# Minibinder substitutions against esterase YqiA

The starting design was an 86-residue, largely helical minibinder that sat against esterase YqiA from Orbaceae, mainly through its fourth and fifth helices. Every structure and every effect on binding described here came from computation, with no experiment behind it.

Target sequence: MPTLLYLHGFDSSPGAKKAELLKTWIAENRPDIELLIPQLPFYPEQVAHFLEELMFDRIGEEIGIIGASLGGFYATWLSQCFMLPAVVINPLVHPAEYLIEYLDKPYQSRQGEVVILTHQHLDDFQVLQLPRIEAPDLIWLLAQTGDEVLPYQQAVEYYALCRQTIESGGNHSFAGFENYIPEVINFLGL

Starting design: MREERLLTKAFFPKPKGIPVPEEILERFLKVRKKGGKWEDAEDVLEEIAKFYGQEQKVKSLVSMAKRLGITFEEVLEKVEKKEEKR

Backbone model:
Amino acid sequence: MPTLLYLHGFDSSPGAKKAELLKTWIAENRPDIELLIPQLPFYPEQVAHFLEELMFDRIGEEIGIIGASLGGFYATWLSQCFMLPAVVINPLVHPAEYLIEYLDKPYQSRQGEVVILTHQHLDDFQVLQLPRIEAPDLIWLLAQTGDEVLPYQQAVEYYALCRQTIESGGNHSFAGFENYIPEVINFLGL
Amino acid sequence: MREERLLTKAFFPKPKGIPVPEEILERFLKVRKKGGKWEDAEDVLEEIAKFYGQEQKVKSLVSMAKRLGITFEEVLEKVEKKEEKR
């Protein structure tokens, strides 16, 4: 059975919107696809372990990955480690650099827990960071130049050898994502 | 033949339609008959991975399985059970 894995971003609330668009489209057009939208752990080493267990549970299945923002970072890691196709949407490409401003500060998650990002957690992001994309044919970058949270140019540079669609305007949530869903499903081989 | 499909489904989920060379498949079958230890299986899996150009995927799966305490035979059994369910 084909499986679509959606990886949400850091403490995401708008990520639920893209997840809901996917749920609706799949229910109406491809109910044969199993859509997985897991709640990711807060800390990167825990996310990596969670994703590895998920890959074992799903061994032998055809899996395509969509990742938004920080979920795009994890989608890239998973894609290259397990040779799986992925679409990354307004991705955070250098999380250790971006998240340094949150270091050692209490952060109240939307799940209601207080979490603290430490130097070790930034090092853990660095362990997962791929210095370059070894299998670029597996990845399609979707980015909008109007992204008010992340500089889209970093993604253009990092995914330079991958397929890219860079839209003028838009926002971090990727306005109009629903228009890409059929082509995204085709790219993922689902 | 059945073992070849399990091997390719487990570790090479979209085979290129090119069968595993018979000599390598025979080595795989011997590893499995001996109880399927990772240290015996890794050389055979690496050769097949090079043949199909999927070295990183195999490394990642083997490393993951070792970290989770999952044996080579348990990986094959999981795929076998899934094939029976259809």

At the center of the interface, binder L61, M64 and I70 covered a hydrophobic patch formed by target F56 and F82. Binder K57 and S60 hydrogen-bonded to the backbone of target F82 and C81, respectively. Acidic target residues bordered the patch, with E52 forming a salt bridge to binder R67 and E61 to binder K82. Farther along, binder K9 and K14 reached target G60 and E62. All substitutions below were made in the binder.

## Trial 1: K9Q

K9Q left the modelled likelihood of binding about the same. In helix 1, K9 had rested against target G60 and hydrogen-bonded to its backbone, whereas the shorter, neutral glutamine only grazed it. That contact apparently contributed little, and the starting design remained the running best.

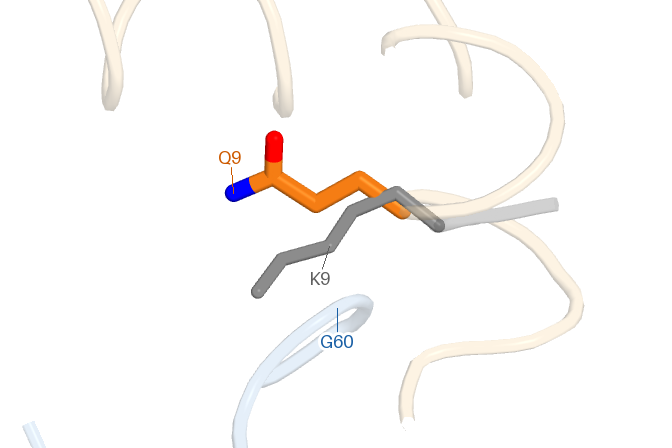
K9Q beside target G60, with the old side chain in gray, the new one in orange and the target in blue. The close-ups each come from a single predicted structure, whose polar contacts are dashed; some don't hold up in repeat predictions, and the text doesn't count them.

## Trial 2: I18K+L68R+E73K

With I18K+L68R+E73K, the model found binding about as likely as before. Loop position 18 and helix 5 position 73 had no stable target contact with either residue. In helix 4, L68 had lain against target E53, while arginine merely brushed E52, E53 and F56, forming no salt bridge despite its complementary charge. Binder K14 gained a hydrogen bond to the backbone of target G189, and K57 lost its bond to target F82. These shifts may have offset each other. The set was not kept.

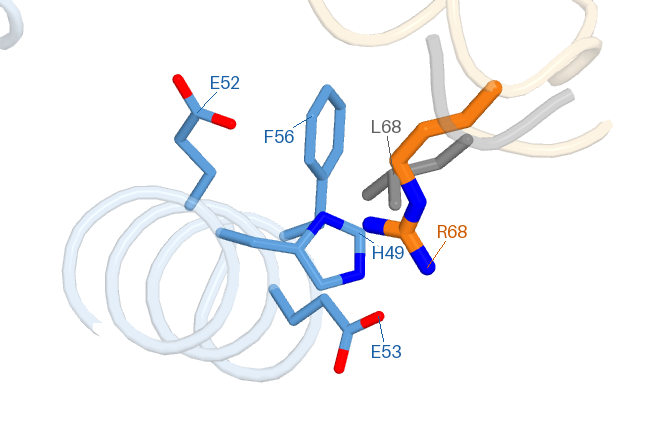
L68R with target H49, E52, E53 and F56.

## Trial 3: L68Y

L68Y made the design less likely to bind, by the model. Leucine had contacted target E53, but the tyrosine variant could not be placed reliably on the target. A broad, rigid ring may have fitted poorly at this acidic edge of the patch, though that was only an inference. L68 stayed.

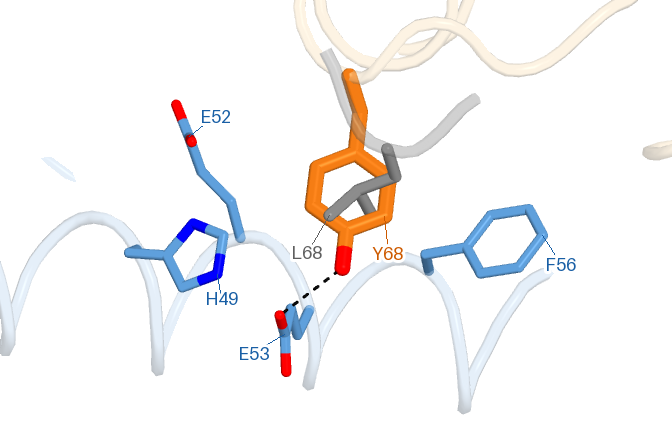
L68Y with target H49, E52, E53 and F56.

## Trial 4: S60K+R67H+I70V

The model rated S60K+R67H+I70V less likely to bind than the running best. S60 had nestled against target C81 and F82, R67 had paired with target E52, and I70, in the loop after helix 4, had touched target F56. No dependable pose emerged for the variant. Lysine might have crowded the serine's site, histidine is shorter than arginine and mostly uncharged, and valine offers less hydrophobic surface. None could be blamed individually, and all were dropped.

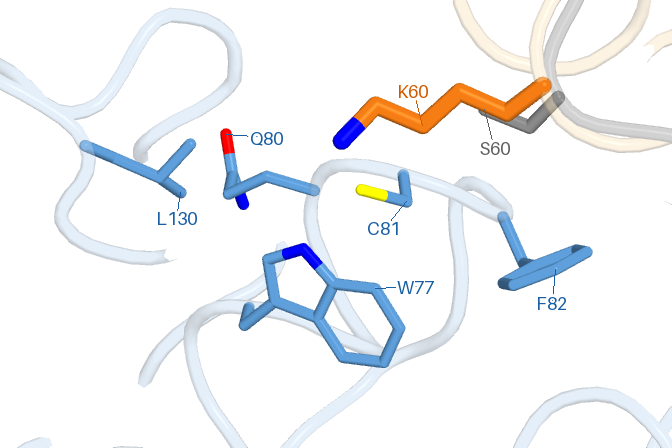
S60K near target Q80, C81 and F82, with the variant superposed on the earlier pose.

## Trial 5: K82E

Binding became less likely in the model with K82E. From helix 5, lysine had hydrogen-bonded to the backbone of target D57 and I59 and formed a salt bridge with E61. Glutamate cannot donate those hydrogen bonds and would bring negative charge to an already acidic surface, which plausibly explained why its pose was uncertain. K82 was retained.

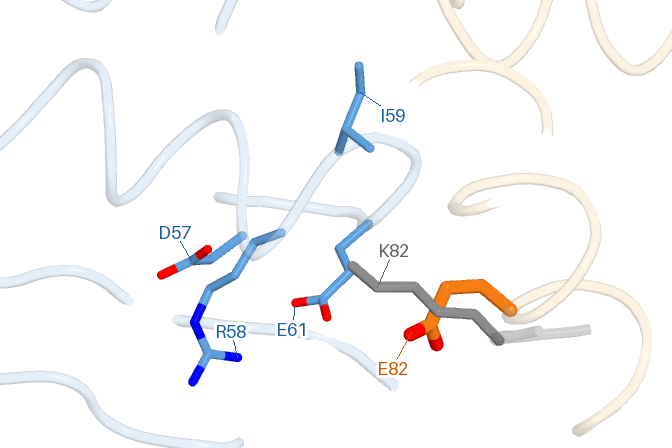
K82E with target D57, R58, I59 and E61.

## Trial 6: A65L

A65L made the design more likely to bind, by the model. The small alanine in helix 4 had made no lasting target contact, while leucine reached target F56 and I59. Binder L61 and V75 also came into contact with I59. The extended hydrophobic packing seemed to outweigh the loss of the K57 hydrogen bond to target F82, along with packing between binder K9 and target G60 and between binder S60 and target C81. This variant became the running best.

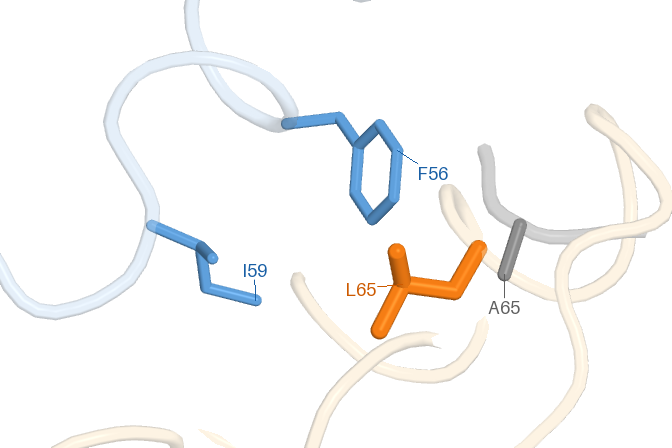
A65L with target F56 and I59.

## Trial 7: A10W

After A10W, the design was far less likely to bind in the model. A10, in helix 1, had lightly touched target I59 and G60, and the tryptophan variant had no trustworthy placement. The site may have lacked room for a large ring, or the ring may have disturbed the binder's own packing. Alanine stayed.

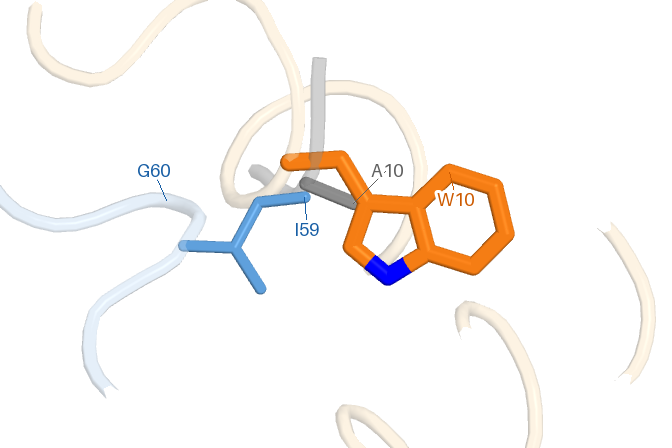
A10W with target I59 and G60.

## Trial 8: M64L

M64L lowered the modelled likelihood of binding. Both methionine and leucine lay against target E52 and F82 from helix 4, so the contacts did not explain the decline. Branched leucine is less adaptable than methionine and may have fitted less well with the neighbors it had in this design. The running best was unchanged.

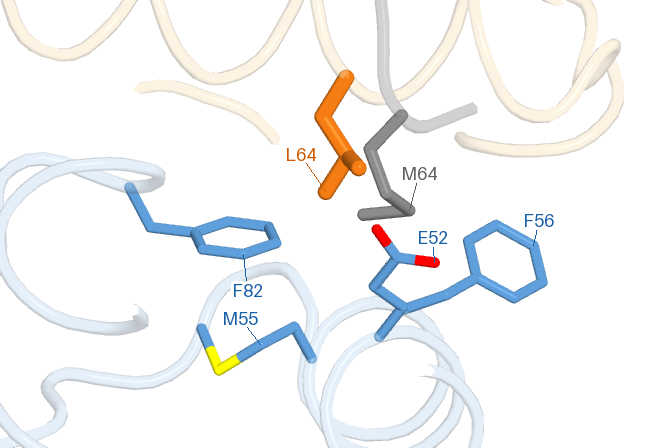
M64L with target E52, M55, F56 and F82.

## Trial 9: K57R+M64L+L68K

K57R+M64L+L68K was far more likely to bind than the running best, by the model. All of these positions lay in helix 4. Where K57 had only touched target M83, arginine also leaned on F82 and hydrogen-bonded to its backbone. L64 kept methionine's contacts with target E52 and F82 and added F56. Position 68 exchanged leucine's contact with target E52 for a salt bridge to E53 and packing against F56. Lysine plausibly suited this boundary because its carbon chain could cover the ring while its charged tip met the acid.

Elsewhere, binder Q54 gained contact with target M83 and binder L61 with target F82, while binder V75 left target I59 and binder K78 lost a salt bridge to target D57. M64L had been unfavorable alone, so it was either helped by its new neighbors or outweighed by them. No single substitution could be credited, and the whole set was carried forward.

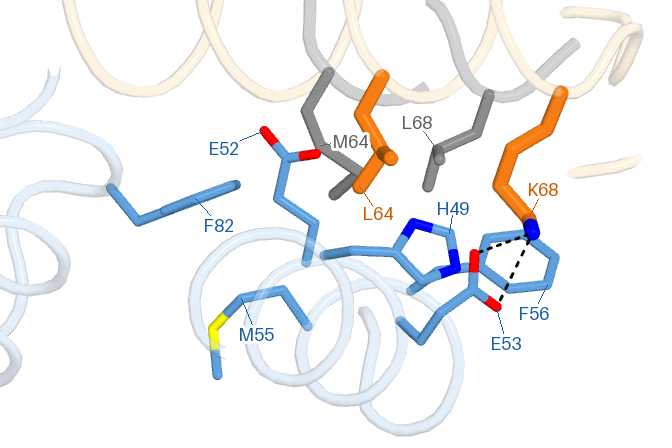
M64L and L68K with target E52, E53, F56 and F82.

## Trial 10: R57K+S60L+I70L

The modelled chance of binding fell sharply with R57K+S60L+I70L. R57 and S60 had hydrogen-bonded to the backbone of target F82 and C81, and I70 had rested on target F56. The variant's pose was too uncertain to show what replaced these contacts. Leucine at 60 added bulk and removed a hydroxyl, a possible cause, but the other substitutions could also have contributed. None was kept.

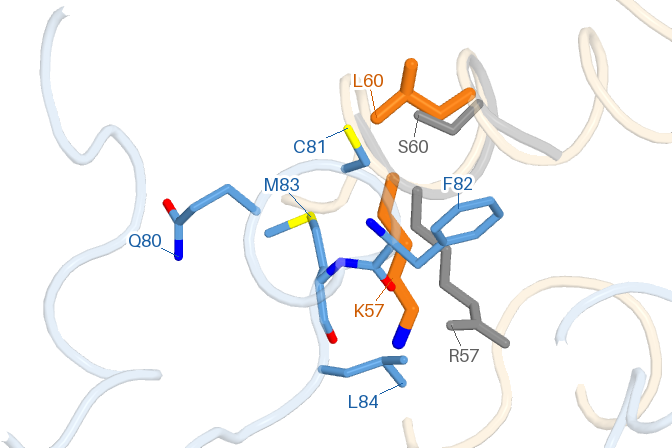
R57K and S60L near target C81, F82 and M83, with the variant superposed on the earlier pose.

## Trial 11: D40K

D40K left the design much less likely to bind, by the model. Neither residue at this helix 3 position made steady contact with the target, so the interface offered no explanation. Reversing the charge might have upset interactions within the binder. D40 was retained.

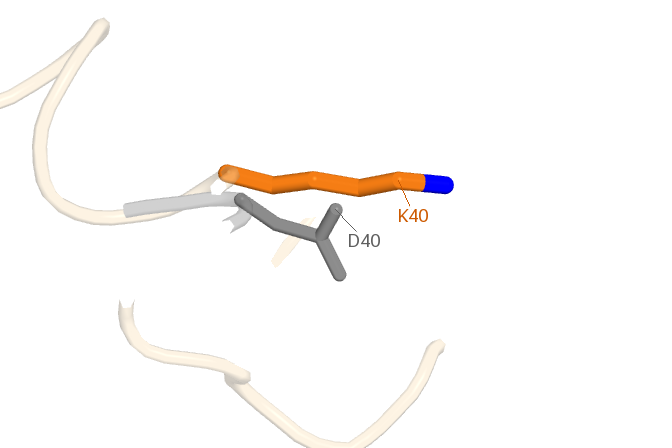
D40K, with no target residue close enough to draw.

## Trial 12: S60N

By the model, S60N was far less likely to bind. Asparagine preserved serine's hydrogen bond to the backbone of target C81, but it packed against C81 instead of F82. Binder L61 also lost target F82, and binder Q54 lost target M83. This suggested that even a modestly larger side chain shifted helix 4 on the patch, and that the hydrogen bond alone was not enough. Serine stayed.

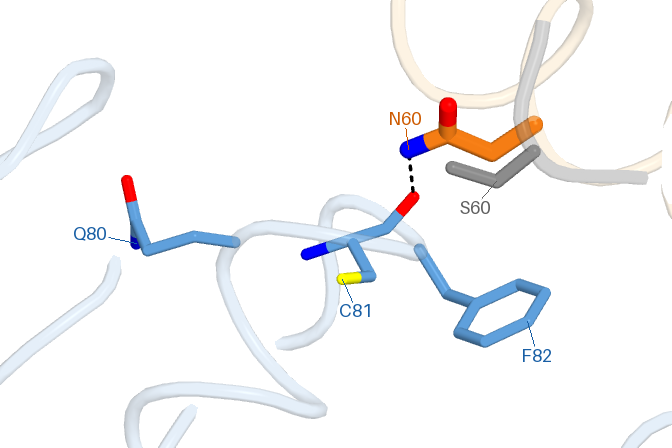
S60N with target Q80, C81 and F82.

## Trial 13: E55H

E55H reduced the likelihood of binding in the model. Binder E55, in helix 4, had only skimmed target M83, and histidine made no stable target contact. Binder L64 lost its contact with target F82, hinting at an indirect effect on how the helix sat. The substitution was discarded.

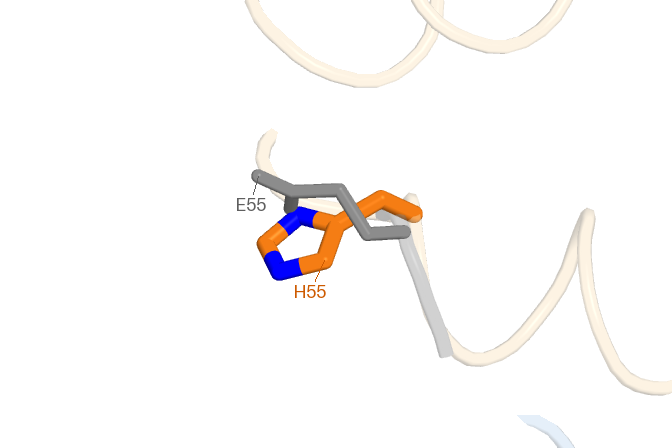
E55H, with no target residue close enough to draw.

## Trial 14: P15F

With P15F, the design was more likely to bind, by the model. Neither proline nor phenylalanine at this loop position held a contact with the target. Their neighbors changed, however: binder K14 gained packing against target P85, and binder K16 formed a salt bridge with target E62. Replacing the constrained proline may have let the loop settle nearer the target. This variant became the running best.

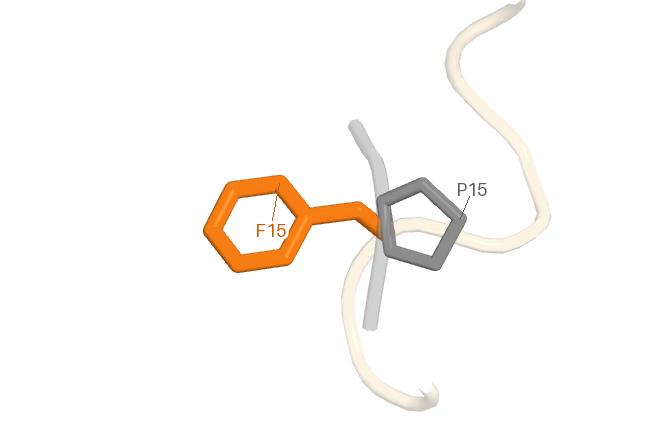
P15F, with no target residue close enough to draw.

## Trial 15: E55Y

The model judged E55Y far less likely to bind. Like histidine before it, tyrosine lost glutamate's faint contact with target M83 and gained none of its own. This time binder K14 came away from target E62 and P85. Both replacements removed a negative charge and added a ring, so E55 may have helped organize the binder, though the contacts left the mechanism unclear. E55 was retained.

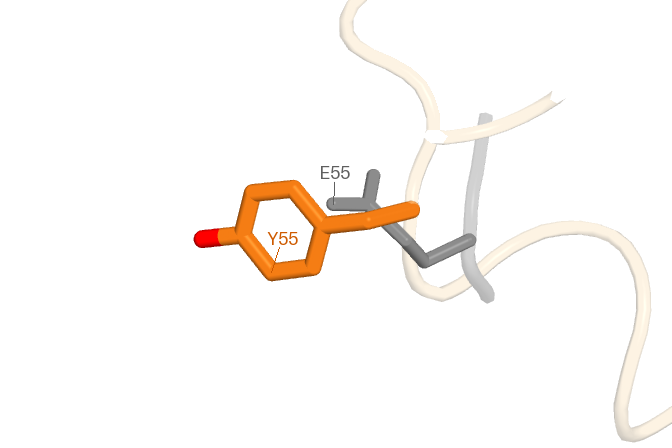
E55Y, with the old binder superposed on the new pose and no target residue close enough to draw.

## Trial 16: K9Q

K9Q, made in the current running best, again left binding about as likely in the model. Glutamine kept the hydrogen bond to the backbone of target G60 this time, but lacked lysine's packing against it. The positive charge appeared dispensable here, and the running best kept K9.

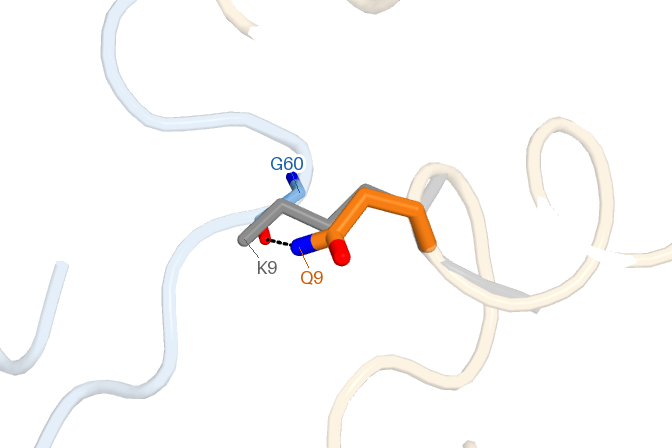
K9Q beside target G60.

## The final design and what the target wants

The best design overall came from trial 14 and carried P15F+K57R+M64L+A65L+L68K. It had a confidently predicted interface and was far more likely to bind than the starting design, by the model.

Final design: MREERLLTKAFFPKFKGIPVPEEILERFLKVRKKGGKWEDAEDVLEEIAKFYGQEQRVKSLVSLLKRKGITFEEVLEKVEKKEEKR

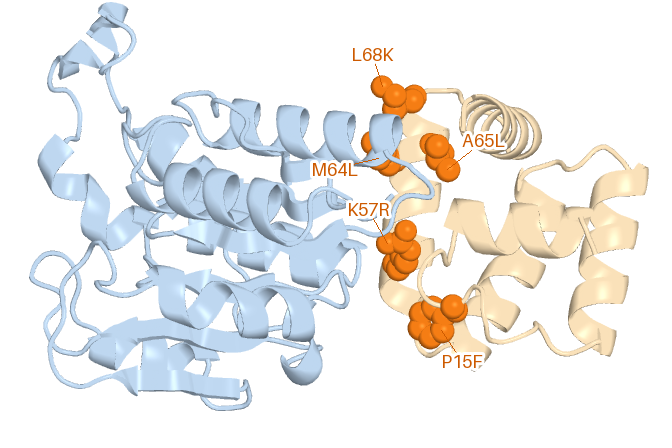
The final complex, with the target in pale blue, the binder in pale orange and side chains that differ from the start as orange spheres.

The predictions favored aliphatic cover for target F56 and F82, supplied by binder L61, L64, L65 and I70. Leucine at 65 helped on its own, whereas leucine at 64 was favored only alongside R57 and K68. Beside target C81, a small serine at binder position 60 was preferred, with R57 bonding to the neighboring backbone.

Around that center, the favored design met the target's acids with long, positive side chains: binder R67 at E52, K68 at E53, K82 at E61 and K16 at E62. Binder K78 lay across target F56, D57 and I59. Phenylalanine was preferred to proline at binder position 15, apparently for its effect on the loop, while position 9 accepted lysine or glutamine.

The predictions argued against large rings at binder positions 10 and 68, a bigger side chain at 60 and an acid at 82. They also favored keeping binder D40 and E55, which mattered despite having little or no contact with the target.